The binder covers a mostly helical surface of a DinB-like domain-containing protein from an Acidobacteriota bacterium. A leucine-rich patch lies at one end, histidines and a phenylalanine occupy the middle, and charged side chains border the other end. All structures and binding effects described here are computed, not measured.

Target sequence: MSRDDHRSLHPAEQNIRCLQQGRELLAGLSTELYSRCVLTGASGSVGGQFRHCIDYYHCLLRGAASARIDYDRRERNPALEQDPAAAREALADLERRLAEIDGDLACRVVEVKADRFGVGAAARSEWVGSTLERELLFLLSHTVHHFALIGLMLRQLGAPVDPTFGVAPSTLEHWGDSTQCVR

Starting minibinder: MDEERAERRRIVVRLLGELQKLIEEYDSAWRRSRARSPSGSSEPSKEARELDKIFQELVEIINKLIELLN

A model of the two together, with the target as the first chain:
Amino acid sequence: MSRDDHRSLHPAEQNIRCLQQGRELLAGLSTELYSRCVLTGASGSVGGQFRHCIDYYHCLLRGAASARIDYDRRERNPALEQDPAAAREALADLERRLAEIDGDLACRVVEVKADRFGVGAAARSEWVGSTLERELLFLLSHTVHHFALIGLMLRQLGAPVDPTFGVAPSTLEHWGDSTQCVR
Amino acid sequence: MDEERAERRRIVVRLLGELQKLIEEYDSAWRRSRARSPSGSSEPSKEARELDKIFQELVEIINKLIELLN
């Protein structure tokens, strides 16, 4: 009964919808295509990209309890990179855990470990203030962009991919008149 | 014709790698934008302009990849 009814979904719900698209894509993807290297270096397969995204959500959820999030402390579980069934289960678990984040919890103040780009100890050790909601918006952007990369990698491999994969609903609605980004 | 397709595949793989790098740059810029946001100004902050610039580059490279993969 407020104008909030026509706003975007809460950031946790937006992330859940994005992860659901990933789970649906994985249901139709062979292990061979999942693990096939397309790019050089780390995370060069579709599986590597999914594991990378999953790792970030694990960092957020692990750090939410302590109110301290460190995205650079990632587990890099090789099963997530190699086995699409393991990735699907991890995504389903993330969706369930994200569903527990209500509006009060989303407003919780957290600290996030600073980006390691700086020079000197302060840049490497600092914790920066944020909210769980702001971090969920970061993860949404992170996931949308990596899913766009995944979709293009799969098209390069000749696999069919839903044209809307990797596109956030609110991003498409906001920039619908732009002809440069169709995801 | 086979050599043209091989060249296009090489271009696509290179652009996919560049896209991955741009995503990392966008994430770094997003993480830096947690720093203070000026109140009330209609003019975007330096951090907001950096994000917008990198986003425009992401859109351009994605559109190029879509075209090459069609």
């Amino acid at each position: 009964m407020s104008r909030d009814d026509h706003r975007s979904l809460h950031p946790a719900e937006q992330n859940i919808r994005c992860l659901q698209q990933g789970r649906e894509l994985l249901a139709g993807l062979s292990t061979e295509l999942y693990s096939r290297c397309v790019l050089t270096g780390a995370s060069g397969s579709v599986g590597g990209q999914f594991r990378h995204c999953i790792d970030y959500y694990h960092c957020l959820l692990r750090g939410a309890a302590s109110a301290r999030i460190d995205y650079d402390r990632r587990e890099r579980n090789p099963a997530l990179e190699q086995d699409p069934a393991a990735a699907r289960e991890a995504l389903a678990d993330l969706e369930r855990r994200l569903a527990e984040i209500d509006g009060d919890l989303a407003c919780r103040v957290v600290e996030v470990k600073a980006d390691r780009f700086g020079v000197g100890a302060a840049a490497r050790s600092e914790w920066v203030g944020s909210t769980l909601e702001r971090e969920l918006l970061f993860l949404l952007s992170h996931t949308v962009h990596h899913f766009a990369l995944i979709g293009l990698m799969l098209r390069q491999l000749g696999a069919p991919v839903d044209p809307t994969f990797g596109v956030a609903p609110s991003t498409l609605e906001h920039w619908g008149d732009s002809t440069q980004c169709v995801r | 014709m086979d050599e043209e397709r091989a060249e296009r595949r090489r271009i696509v793989v290179r652009l996919l790698g560049e896209l991955q790098k741009l995503i990392e740059e966008y994430d770094s810029a997003w993480r830096r934008s947690r720093a203070r946001s000026p109140s009330g100004s209609s003019e975007p902050s330096k951090e907001a302009r950096e994000l917008d610039k990198i986003f425009q580059e992401l859109v351009e490279i994605i559109n190029k990849l879509i075209e090459l993969l069609n």

The binder's first helix runs along this surface from V12 to R34, and its second adds L58, I62, L65 and L69. Each round mutates the parent sequence, the best binder so far, and is compared with it.

## Round 1: L16E

Predicted affinity for the L16E variant goes down sharply. The parent's L16, on the first helix, rests against target L152, M153 and Q156. With glutamate there, no reliable bound arrangement emerges, probably because burying a charge in this greasy patch is costly.

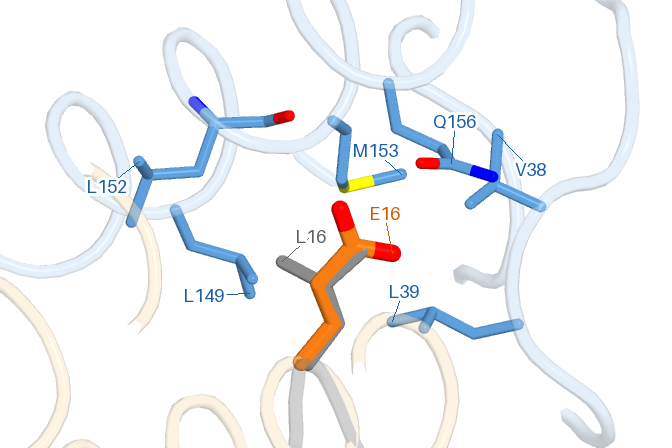
L16E laid onto the parent's pose near target L152, M153 and Q156, with the old side chain gray, the new one orange and target residues blue. Here and below, any dashes link polar atoms that lie close in one sampled model; only those that persist from model to model count as bonds in the text.

## Round 2: V12K and W30S

Given V12K and W30S, modelled binding drops steeply. Lysine keeps valine's contact with target Q156. Serine still touches target F138 but loses tryptophan's packing against R134. Removing the large ring is a plausible cause, though the lysine may contribute.

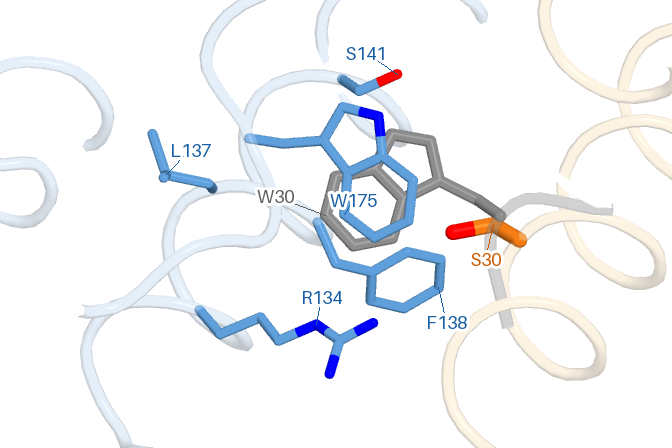
W30S beside target R134 and F138.

## Round 3: Y26W

Here Y26W keeps predicted binding about steady. Tyrosine lies against target H145, mid-site, and the larger tryptophan also reaches S141. The extra contact brings no clear benefit, so the parent stays.

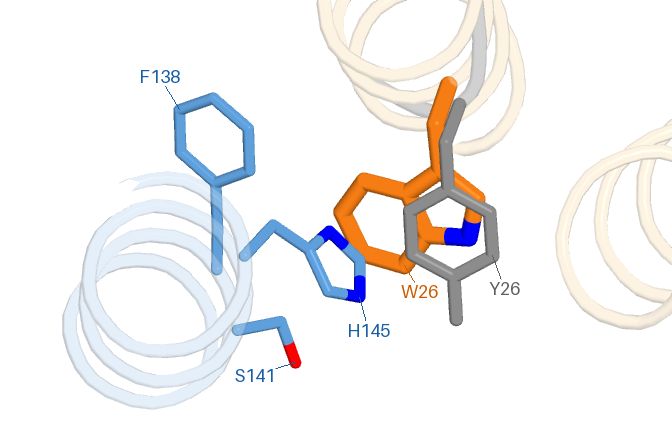
Y26W with target F138, S141 and H145.

## Round 4: Q20R and L69H

Following Q20R and L69H, the binder is expected to bind less tightly. Arginine preserves packing on target L39 and L149 and adds hydrogen bonds to the backbone of T40 and A42. Histidine, ending the second helix, still touches target R155 and bonds to the Q156 backbone, but gives up leucine's contact with L152. The new polar bonds may not repay that loss, though neither mutation is tested alone.

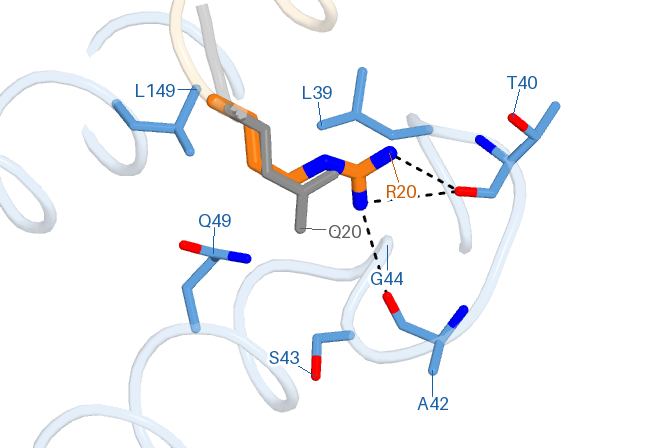
Q20R near target L39, T40, A42 and L149.

## Round 5: G17N

The binder bearing G17N is predicted to stick better than the parent. Glycine only grazes L39, in a target loop. Asparagine packs against it and hydrogen-bonds to target T40, including its backbone. Its small amide seems to engage polar groups that glycine left unused. G17N joins the parent sequence.

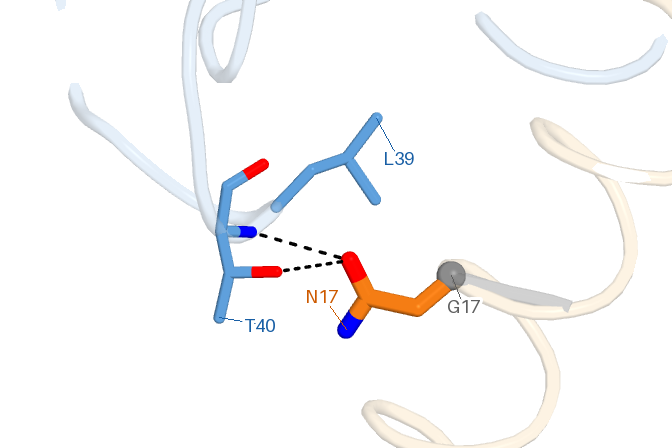
G17N beside target L39 and T40.

## Round 6: R32L and N70S

With R32L and N70S engineered in, the target is predicted to find the binder an essentially unchanged partner. R32 only brushes target D115, and leucine makes no lasting contact. Nor does either residue at the binder's final position. Both sites appear peripheral, and neither mutation is kept.

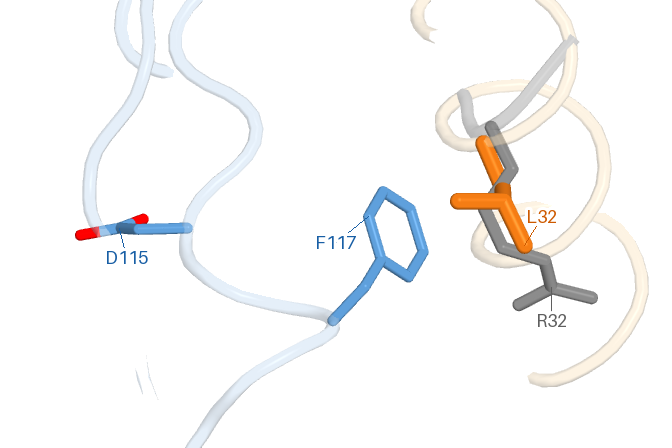
R32L with target D115 and F117.

## Round 7: W30F and L65I

Predicted affinity for the variant with W30F and L65I stays about the same. In this parent, W30 lies against target L137, F138 and S141. Phenylalanine retains F138 and S141, and its backbone hydrogen-bonds to R134. Isoleucine keeps leucine's contact with target L152, although binder L69 loses its own. Similar chemistry seems tolerated at both positions, but the parent stays.

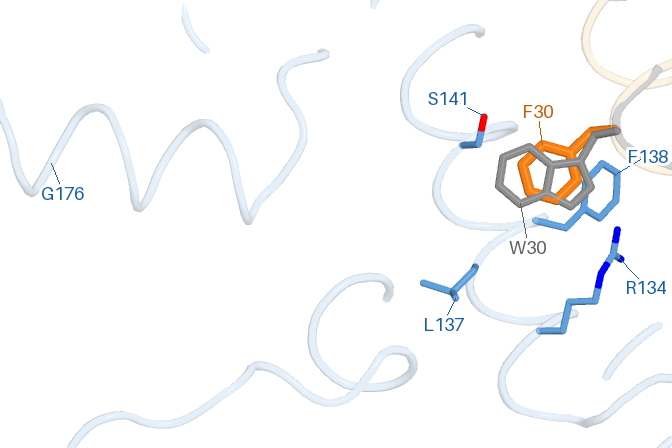
W30F among target R134, L137, F138 and S141.

## Round 8: F55Q

Given F55Q, computed binding stays roughly level. This second-helix phenylalanine makes only glancing contact with target H145, whereas glutamine hydrogen-bonds to it. A bond this near the edge may be little better than one to water. The mutation is not kept.

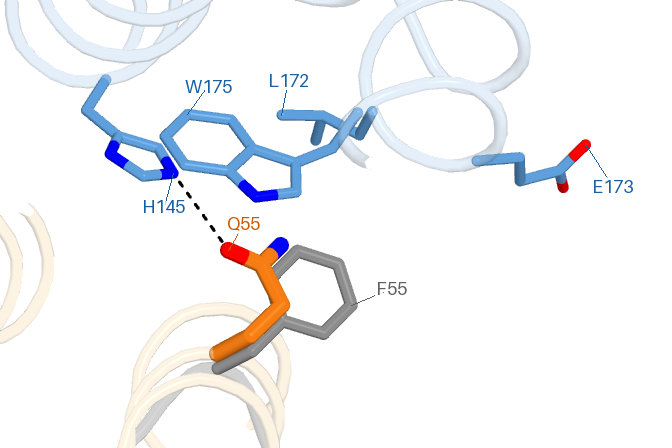
F55Q near target H145, L172 and W175.

## Round 9: Y26W and S33V

Together, Y26W and S33V raise predicted binding. Where tyrosine rested on target H145, tryptophan spreads across F138, S141, H142 and H145. Valine, like serine, only skims target R134. Binder D27 and R31 also gain hydrogen bonds to target Y56.

The broad ring looks useful, but Y26W alone was neutral before N17 was present, so it cannot take sole credit. Valine may subtly alter how the helix sits. Both mutations enter the parent sequence.

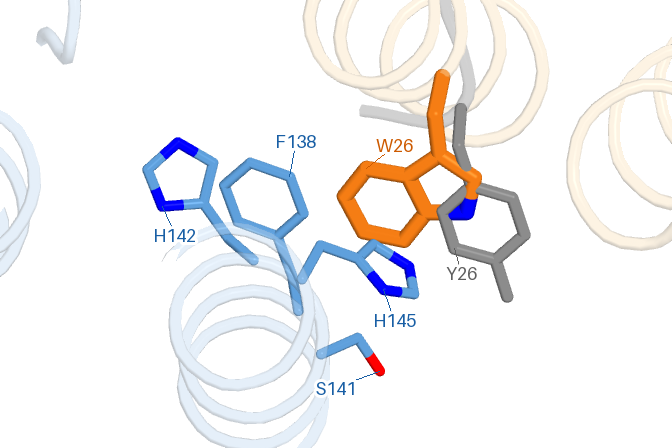
Y26W with target F138, S141, H142 and H145.

## Round 10: I23N and W30I

Following I23N and W30I, the binder is expected to bind far less tightly. I23 nestles against target H145, H146 and L149, while asparagine keeps only the histidines. Isoleucine at 30 touches target F138 but loses R134. A polar group in the middle of the interface and the missing aromatic ring could each be costly.

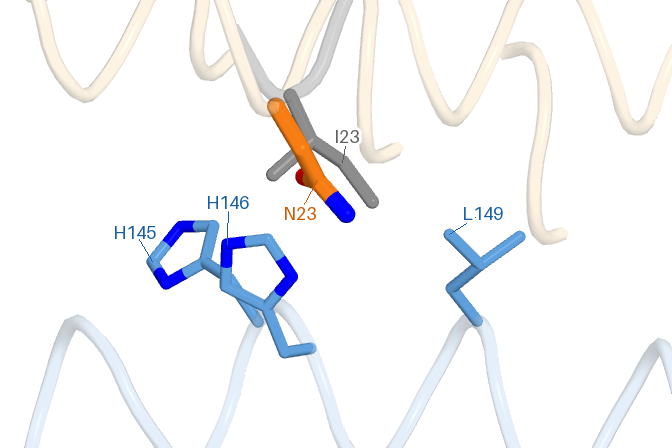
I23N beside target H145, H146 and L149.

## Round 11: S37R and F55Q

The binder bearing S37R and F55Q is predicted to stick about as well as the parent. Position 37, in the binder's loop, holds no stable contact as serine or arginine. F55 now packs against target H145, L172 and W175, yet glutamine merely grazes H145. As in round 8, the ring seems dispensable. The parent stays.

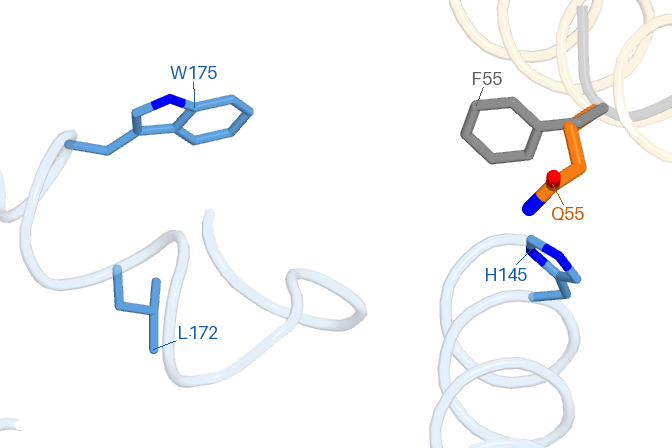
F55Q with target H145, L172 and W175.

## Round 12: V33I

With V33I built in, the target is predicted to find the binder a looser partner. Valine skims target R134, and isoleucine makes no persistent contact, which explains little. Elsewhere, binder W26 loses target H142 and binder R31 loses its bond to Y56, suggesting an indirect effect on how the helix sits.

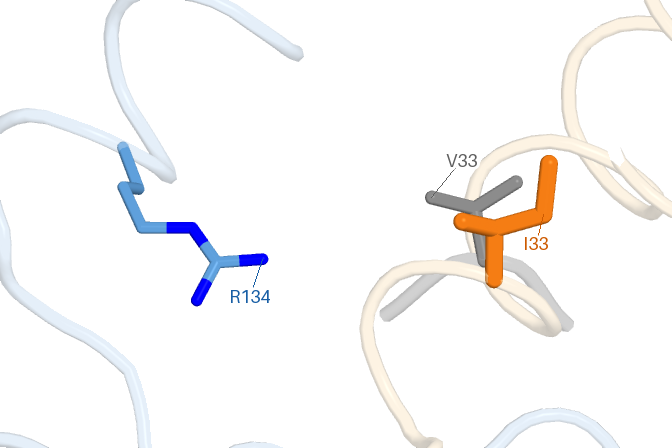
V33I near target R134.

## Round 13: R34T

Predicted affinity for the R34T variant goes down. At the end of the first helix, arginine lies along target V112 and V128 and forms a salt bridge with E135. Short, neutral threonine only brushes this region. The binder shifts and loses its hydrogen bonds to target Y56, consistent with arginine serving as an anchor.

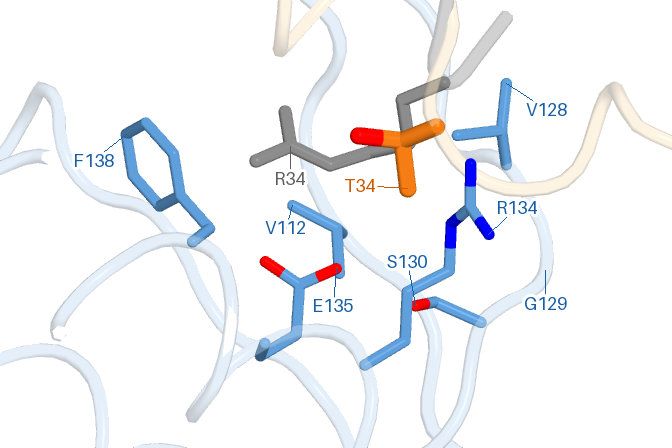
R34T near target V112, V128, R134 and E135.

## Round 14: R34Y and L58F

Given R34Y and L58F, modelled binding drops. Tyrosine packs on target R134 and hydrogen-bonds to E135, but lacks arginine's salt bridge and valine contacts. Phenylalanine at 58 extends leucine's contact with target H145 to A148 and W175, while binder F55 loses H145 and L172. The missing charge may matter, though L58F could share responsibility.

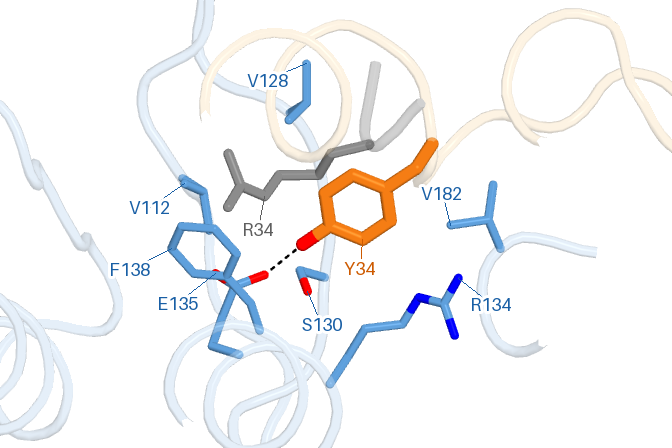
R34Y with target V112, V128, R134 and E135.

## Round 15: R9H and L69F

Here R9H and L69F lower predicted binding. Histidine hydrogen-bonds to target Q156, which arginine hardly reached. Phenylalanine meets the same target residues as leucine: L152, R155 and Q156. These local contacts do not explain the decline, although farther away binder W26 loses target H142 and binder D27 loses its bond to Y56.

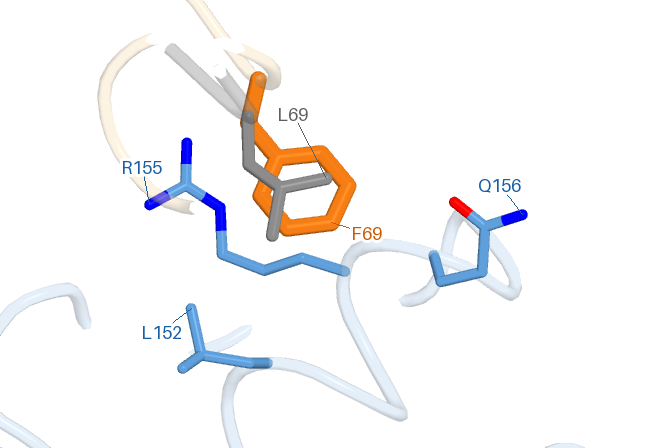
L69F beside target L152, R155 and Q156.

## Round 16: R34F

Following R34F, the binder is expected to bind less tightly. Phenylalanine leans on target R134, giving up arginine's packing on V112 and V128 and its salt bridge with E135. The bonds to target Y56 also disappear. Alongside threonine and tyrosine, this suggests that bulk cannot replace a long, positive side chain here.

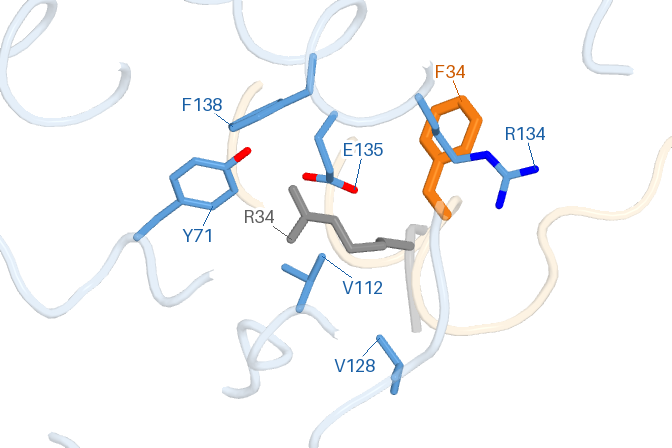
R34F near target V112, V128, R134 and E135.

## The resulting design

The best design carries G17N, Y26W and S33V. It is predicted to bind better than the starting minibinder, with a confidently modelled interface.

Final sequence: MDEERAERRRIVVRLLNELQKLIEEWDSAWRRVRARSPSGSSEPSKEARELDKIFQELVEIINKLIELLN

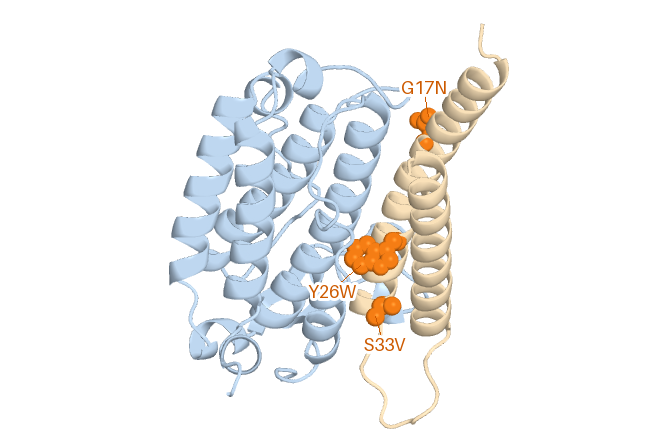
The final complex, with the target pale blue, the binder pale orange and the side chains that differ from the start as orange spheres.

## What this target wants

The predictions favor a nonpolar center with polar anchors around it. Binder L16 covers the target's L152 and M153 patch, supported by I62, L65 and L69, while L19 and I23 cover L149. N17 supplies a small hydrogen-bonding group for the target's T40 loop.

Farther along, the models favor aromatics over the target's F138 and histidines: tryptophan at binder position 26, accompanied by valine at 33, and tryptophan or phenylalanine at 30. Binder D27 and R31 bond to target Y56, R31 pairs with D72, and R34 provides the reach and charge for E135. Binder positions 32, 37, 55 and 70 appear more forgiving.

The predictions argue against glutamate at 16, isoleucine at 33 and neutral replacements for R34. Less certainly, since these changes came in pairs, they discourage a polar residue at 23, a nonaromatic one at 30 and replacing L69. Added contacts alone are a poor guide, as several variants gain hydrogen bonds and still lose predicted affinity.